The target was a bacterial helicase, possibly a single domain of the full protein, and the binder was an antibody Fv.

Target sequence: MPKLNTFDVVIRTGARGPGAAPKWSINGFVVDFEQSKGGTGPGETFEGTANPGSFPHTLLIRGPESGAWDIEEARITYFTQGDQPYAVRLGAVTLDADADLNIWYERPQKVFDV

Starting Fv: VH: EVQLVESGGGLIQPGGSLRLSCAASGFTLSNYLMSWVRQAPGKGLEWVSVITQLSQISYADSVKGRFTISRDNSKNTLYLQMSSLRAEDTAVYYCARISFLRKSYWGQGTMVTVSS VL: DIQMTQSPFTLSASVGDRVTITCRASQSIYIYLNWYQQKPGKAPKLLIYAASKLQSGVPSRFSGSESGTDFTLTISSLQPEDFATYYCQQVLGLLFTFGQGTKVEIK

Here is the predicted structure of the unmutated complex.
Amino acid sequence: MPKLNTFDVVIRTGARGPGAAPKWSINGFVVDFEQSKGGTGPGETFEGTANPGSFPHTLLIRGPESGAWDIEEARITYFTQGDQPYAVRLGAVTLDADADLNIWYERPQKVFDV
Amino acid sequence: EVQLVESGGGLIQPGGSLRLSCAASGFTLSNYLMSWVRQAPGKGLEWVSVITQLSQISYADSVKGRFTISRDNSKNTLYLQMSSLRAEDTAVYYCARISFLRKSYWGQGTMVTVSS
Amino acid sequence: DIQMTQSPFTLSASVGDRVTITCRASQSIYIYLNWYQQKPGKAPKLLIYAASKLQSGVPSRFSGSESGTDFTLTISSLQPEDFATYYCQQVLGLLFTFGQGTKVEIK
């Protein structure tokens, strides 16, 4: 059962993007990225670090409050307790006020801690 | 305007096969979680299957091995291929855009009757 | 699988009554719960998402709350158009299960 201490994102925006830093969510709790650089405007790359320190059942990159966010590629690096870090690459997806992206489907659900 | 329109329902004999379609308009289907939900006459709602933006798929135990969810992004259409149909599969089948923490949208349903 | 136990199955009420419907999850689902209203021959209509957030266009007499694994839909003053069947749905993970439903009938 992995506890997620930290994850990093590197997200490349295509034609449409909100401009503002995105939010993320763990188990329904919406949070800002603690450290970030870049942006989510058209053609920009966003880099962010988050420190959930908890056991995810869902881990979401939240869609923007308005407009569209064309994600051309995302790289997520996970730092789980007791395991070596690992990374995944996600292909194109567009998010908006009604679409979030769950980035934890590749993790087995074992035990709830919250 | 988000719209979901199911089609392909009808009367079929046990053991038969049927493919349901759900035409989506007002949004790009591949950007959302898409689900099939069914309701037998006089009964409650039963979730059937989901496909995610990353093409991850899950099925209810009652339909595993018999039903296949898929989508054709060029036609903006969701499918449910049903095989080895049983009387217990008789239901109205709904196509739905259901999110974890966001709004949901439903079609009007298509009736599947499995009877001799 | 996460099981949702909904109660009551049937509820008789008069216009103006306060109505409370409960769903209990077999394990923690945090706030991953929707409430739906369904009238005969119609698709379900979303009322509440994320346990307590009101869907656009839904009257403010509807509210949702949660405590641990218990979730409550409340109608503060029942109206004639509220006689319907109500379902909860958990949306944690990829296994979206529904409660059995609560039919609210005219007393």
């Amino acid at each position: 059962m992995p506890k997620l201490n930290t994850f990093d994102v590197v997200i490349r925006t295509g034609a449409r993007g909100p401009g503002a830093a995105p939010k993320w969510s763990i188990n329904g709790f919406v949070v800002d990225f603690e450290q970030s650089k870049g942006g989510t405007g058209p053609g920009e790359t966003f880099e962010g670090t988050a420190n959930p320190g908890s056991f995810p059942h869902t881990l979401l990159i939240r869609g923007p409050e308005s407009g569209a966010w064309d994600i051309e590629e995302a790289r997520i690096t996970y730092f789980t307790q007791g395991d070596q870090p690992y990374a995944v690459r996600l292909g194109a997806v567009t998010l908006d006020a009604d679409a979030d992206l769950n980035i934890w489907y590749e993790r087995p659900q074992k035990v709830f801690d919250v | 305007e988000v719209q979901l329109v199911e089609s392909g329902g009808g009367l079929i004999q046990p053991g038969g096969s049927l493919r349901l379609s759900c035409a989506a308009s007002g949004f790009t289907l591949s950007n959302y979680l898409m689900s099939w939900v069914r309701q037998a006459p006089g009964k409650g709602l039963e979730w059937v299957s989901v496909i995610t933006q990353l093409s991850q798929i899950s099925y209810a135990d009652s339909v595993k091995g018999r039903f296949t969810i898929s989508r054709d992004n060029s036609k903006n259409t969701l499918y449910l291929q049903m095989s080895s149909l049983r009387a217990e599969d008789t239901a109205v089948y709904y196509c739905a855009r259901i999110s974890f923490l966001r709004k949901s949208y439903w079609g009007q349903g298509t009736m599947v009757t499995v009877s001799s | 699988d996460i099981q949702m136990t909904q109660s009551p199955f049937t509820l008789s009420a008069s216009v103006g009554d306060r109505v409370t419907i409960t769903c209990r999850a077999s394990q923690s689902i945090y706030i991953y719960l929707n409430w739906y209203q369904q009238k005969p021959g119609k698709a379900p209509k979303l009322l509440i998402y994320a346990a307590s957030k009101l869907q656009s266009g839904v009257p403010s007499r509807f509210s949702g709350s949660e405590s641990g694994t218990d979730f409550t839909l409340t109608i503060s003053s029942l109206q004639p158009e509220d006689f319907a069947t109500y379902y909860c749905q958990q949306v944690l993970g990829l296994l979206f299960t529904f409660g059995q439903g609560t039919k609210v009938e005219i007393k």

The site spanned strands and loops around target residues 25–29, 57–65 and 90–102, plus a helix carrying Tyr105 and Glu106. Binder residues are prefixed H: (heavy) or L: (light) and numbered sequentially along each chain; unprefixed residues belong to the target. All structures and binding effects here were computed, not measured. Each variant was compared with the parent sequence, the best design up to that point, and its edits were dropped unless noted.

Taken on its own, H:R97L in CDR-H3 appeared to strongly disfavor predicted binding. H:Arg97 had formed a salt bridge with Asp98, which leucine cannot make. The variant could not be placed reliably on the target, so its contacts were unknown.

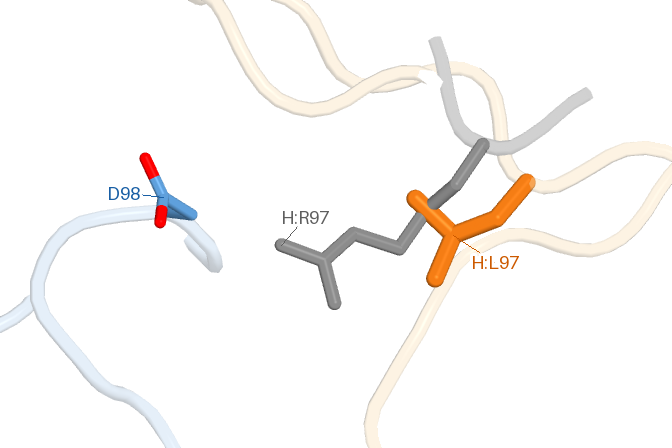
H:R97L beside target Asp98, with the old side chain gray, the new one orange and target residues blue. These views use one predicted model apiece and draw its polar contacts as dashes; the description keeps to bonds found in a majority of the models.

The effect of H:R97T on predicted binding was strongly negative, again with an uncertain binding mode. Threonine is polar but short and uncharged, so a hydroxyl probably could not replace arginine's pairing with Asp98.

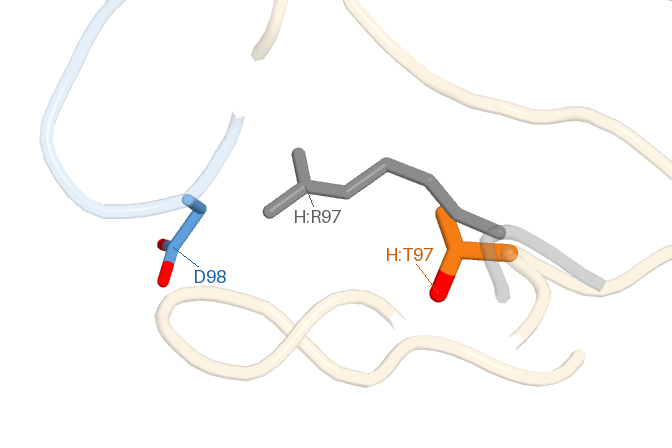
H:R97T laid onto the parent's pose, with target Asp98.

Owing to H:L101I and H:R102Q, both in CDR-H3, the modelled complex weakened greatly and had no dependable geometry. H:Leu101 had rested against Leu60. H:Arg102, although near the like-charged Arg62, had made a salt bridge with Asp100 and hydrogen bonds to the Gly63 and Ala97 backbone. Losing that charge was a plausible cause, but isoleucine's different branching could also have mattered.

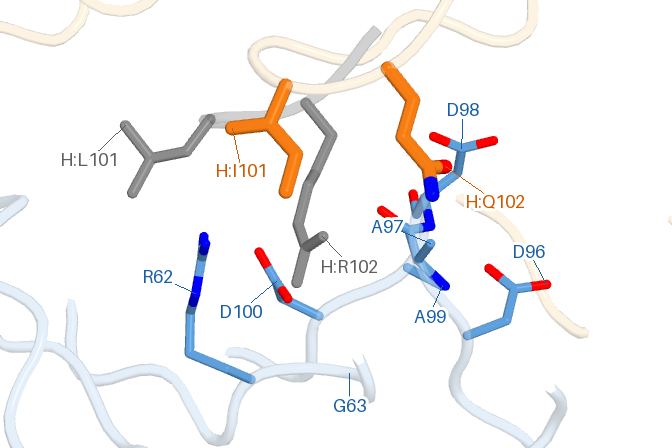
H:L101I and H:R102Q laid onto the parent's pose, near target Arg62, Gly63 and Asp96 through Asp100.

Under L:G93P in CDR-L3, predicted affinity for the target went down, and the pose became uncertain. The glycine had only grazed Thr58, so contacts did not explain the loss. Proline's rigid backbone may have distorted the loop, whose L:Leu92 and L:Leu94 met His57 and Tyr105.

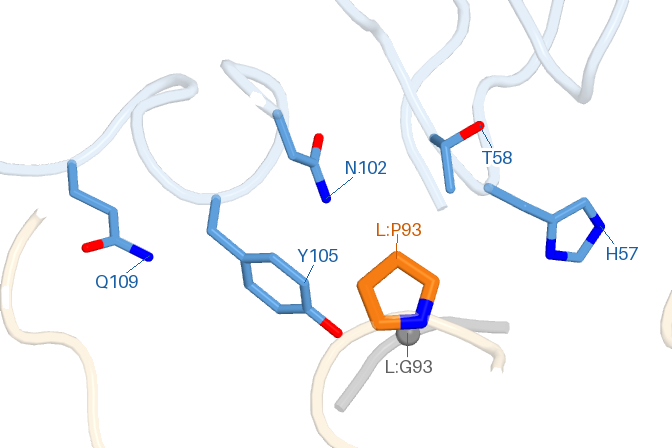
L:G93P near target His57, Thr58, Asn102 and Tyr105.

With L:Y30D in CDR-L1, the binder was predicted to grip the target worse, and no trustworthy pose emerged. L:Tyr30 had lain against Asn27 and His57 and hydrogen-bonded to the latter. A short, charged aspartate probably could not cover the same surface.

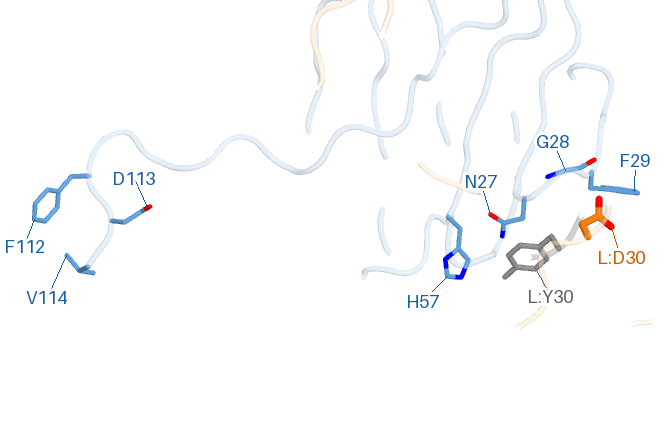
L:Y30D near target Asn27, Gly28, Phe29 and His57.

Taken on its own, H:K103R in CDR-H3 appeared to favor predicted binding. The lysine had scarcely reached Asp98, whereas arginine lay against it and formed a salt bridge. Both are positive, so the gain likely came from arginine's longer reach and broad guanidinium group. This variant became the parent sequence.

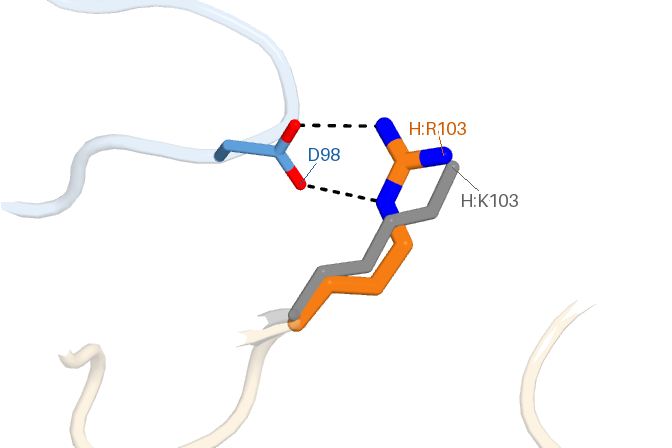
H:K103R beside target Asp98.

The effect of H:Y32F in CDR-H1 on predicted binding was strongly negative, leaving the binding mode unresolved. H:Tyr32 had hydrogen-bonded to Asp96 while leaning on Asp96, Asp98 and Ala99. Phenylalanine lacks only the hydroxyl, which suggested that this acidic loop needed a polar partner here.

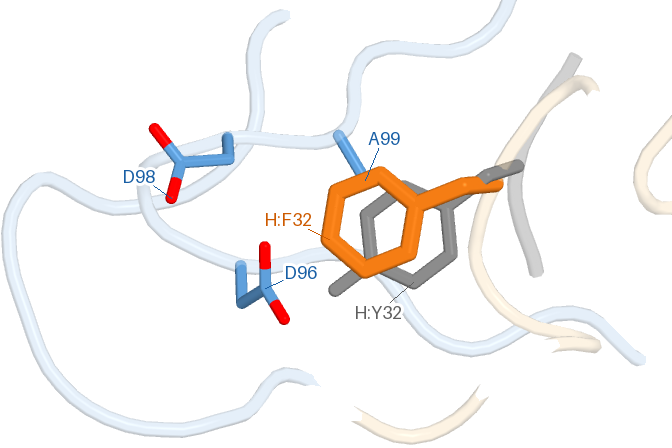
H:Y32F with target Asp96, Asp98 and Ala99.

Owing to H:R97Q, the modelled complex weakened greatly and could not be posed with confidence. Glutamine is fairly long and donates hydrogen bonds, yet it fared like leucine and threonine. All three lacked a positive charge, pointing to the Asp98 salt bridge as the important feature.

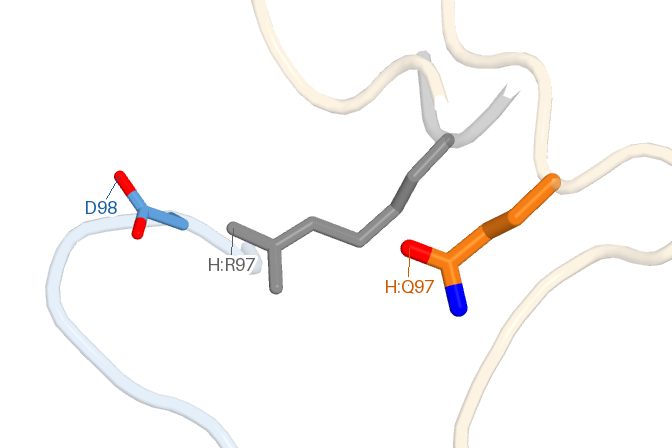
H:R97Q beside target Asp98.

Under H:F100W in CDR-H3 and L:V91T in CDR-L3, predicted affinity went up sharply. H:Phe100 had contacted Asn102 and Tyr105; the larger tryptophan kept Asn102 and traded Tyr105 for Thr58 and Leu60. Neither valine nor threonine at L:91 touched the target consistently. In CDR-H2, H:Thr52 and the H:Gln53 backbone gained hydrogen bonds to Glu106, while H:Leu54 gained Gly91 and lost Leu101. The indole may have filled the site better, but an indirect contribution from threonine could not be excluded. Both edits entered the parent sequence.

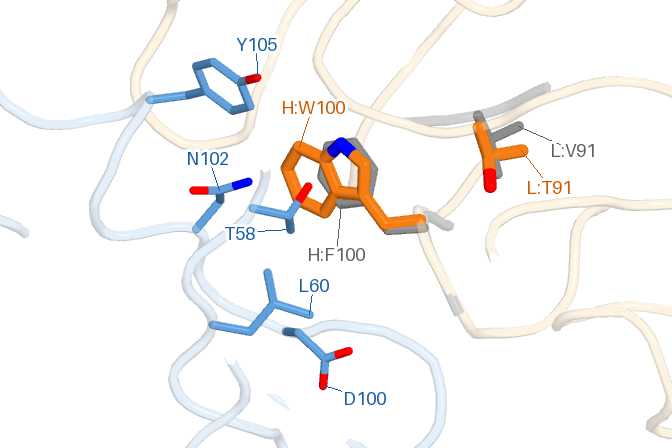
H:F100W and L:V91T, with target Thr58, Leu60, Asn102 and Tyr105.

With H:N31S in CDR-H1 and H:L54Y in CDR-H2, the binder was predicted to grip the target worse. Serine preserved asparagine's contact with Thr94, including the hydrogen bond to its backbone. Tyrosine kept leucine's contacts with Leu90, Gly91 and Glu106, added Val93 and Leu101, and hydrogen-bonded to the Gly91 backbone. However, the H:54 backbone hydrogen bond to Glu106 disappeared, and H:Gln56 left Glu106 and bonded to the Tyr105 backbone. A looser hold on Glu106 may have contributed, though neither edit was isolated.

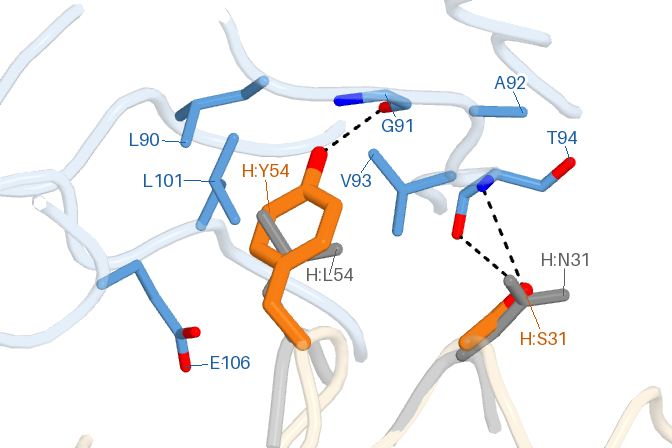
H:N31S and H:L54Y, with target Leu90 through Thr94, Leu101 and Glu106.

Taken on its own, L:Y32F in CDR-L1 appeared to favor predicted binding. Phenylalanine kept tyrosine's contacts with Asn27, Gly28 and Thr58 but gave up a hydrogen bond to the Gly28 backbone. The contacts offered no clear reason for the gain; perhaps that bond had not repaid the cost of stripping water from the hydroxyl. The edit was carried into the parent sequence.

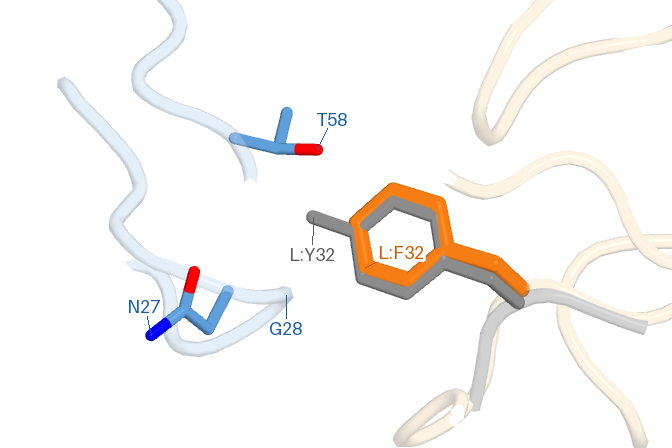
L:Y32F with target Asn27, Gly28 and Thr58.

The effect of H:Q53A in CDR-H2 on predicted binding was negative. Glutamine had pressed against Val93 and hydrogen-bonded to the Asp100 backbone, while its own backbone bonded to Glu106. Alanine only brushed Val93 and Glu106, apparently too short to bridge this part of the site.

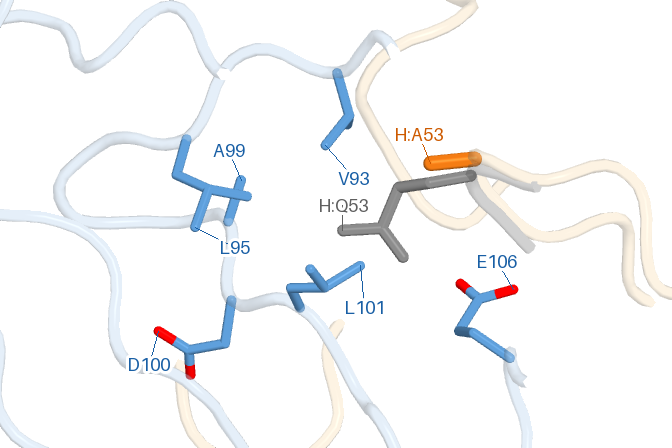
H:Q53A near target Val93, Asp100, Leu101 and Glu106.

After H:L54F, the modelled complex stayed about as strong as before. Phenylalanine kept leucine's contacts with Leu90, Gly91, Leu101 and Glu106 and added Ala92 and Val93, but the backbones of H:53 and H:54 lost their hydrogen bonds to Glu106. Extra hydrophobic contact may have offset the lost bonds. Leucine was retained.

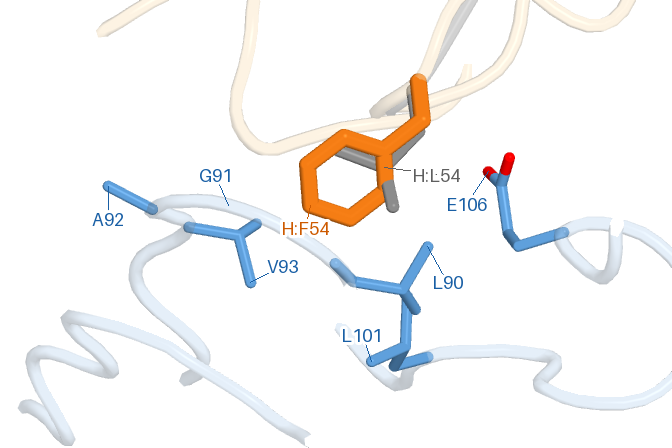
H:L54F with target Leu90 through Val93, Leu101 and Glu106.

Under L:Y30E, predicted affinity went down. Glutamate kept the tyrosine's contact with Asn27 but lost His57, and across the interface H:Thr52 and H:Gln53 lost their hydrogen bonds to Glu106. As with aspartate, an acidic side chain seemed a poor substitute for the ring.

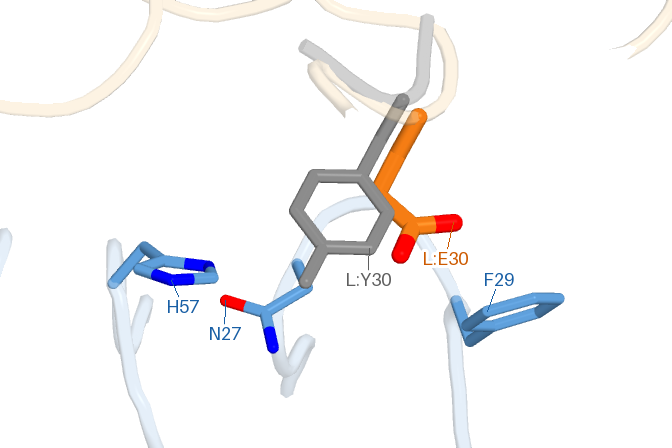
L:Y30E near target Asn27, Phe29 and His57.

With H:Y32K and L:G93M, the binder was predicted to grip the target about the same. Lysine replaced tyrosine's hydrogen bond to Asp96 with a salt bridge, keeping Ala99 but losing Asp98. Methionine skimmed His57, where glycine had skimmed Thr58 and Tyr105, and H:Thr52, H:Gln56 and H:Trp100 gained contact with Tyr105. The result fitted the idea that Asp96 needed a polar partner, although the paired edits could have masked each other. Neither was kept.

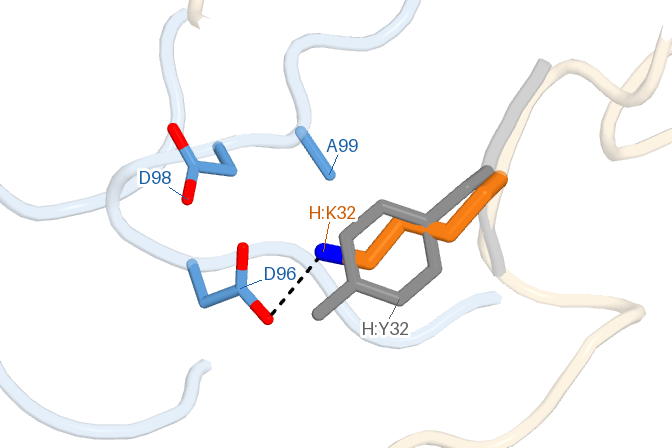
H:Y32K with target Asp96, Asp98 and Ala99.

The best design carried H:F100W, H:K103R, L:Y32F and L:V91T. It had a confidently modelled interface and was predicted to bind far better than the starting Fv.

Final Fv: VH: EVQLVESGGGLIQPGGSLRLSCAASGFTLSNYLMSWVRQAPGKGLEWVSVITQLSQISYADSVKGRFTISRDNSKNTLYLQMSSLRAEDTAVYYCARISWLRRSYWGQGTMVTVSS VL: DIQMTQSPFTLSASVGDRVTITCRASQSIYIFLNWYQQKPGKAPKLLIYAASKLQSGVPSRFSGSESGTDFTLTISSLQPEDFATYYCQQTLGLLFTFGQGTKVEIK

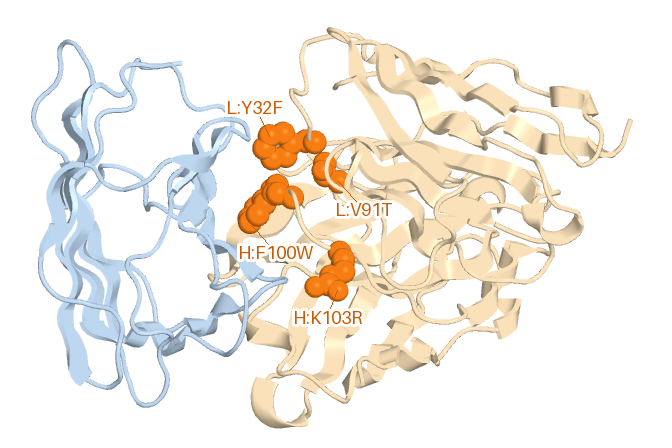
The whole final complex, with the target pale blue, the binder pale orange and side chains that differ from the start as orange spheres.

Overall, the predictions favored positive and polar side chains facing the target's acidic stretch: arginines at H:97 and H:103 for Asp98, probably arginine at H:102 for Asp100 and Glu65, and a hydrogen-bond donor at H:32 for Asp96. They also favored glutamine at H:53 reaching Val93 and the Asp100 backbone, and leucine or phenylalanine at H:54 over Leu90 and Leu101. Aromatic rings suited the rest: tyrosine at L:30 against His57, phenylalanine at L:32 over Asn27, Gly28 and Thr58, and tryptophan at H:100 against Leu60 and Asn102, tested only alongside threonine at L:91.

The predictions argued against neutral residues at H:97, phenylalanine at H:32, alanine at H:53, acids at L:30 and proline at L:93. Removing a tyrosine hydroxyl was costly beside Asp96 but helpful beside Gly28, so the worth of each hydrogen bond appeared to depend on its partner and surroundings.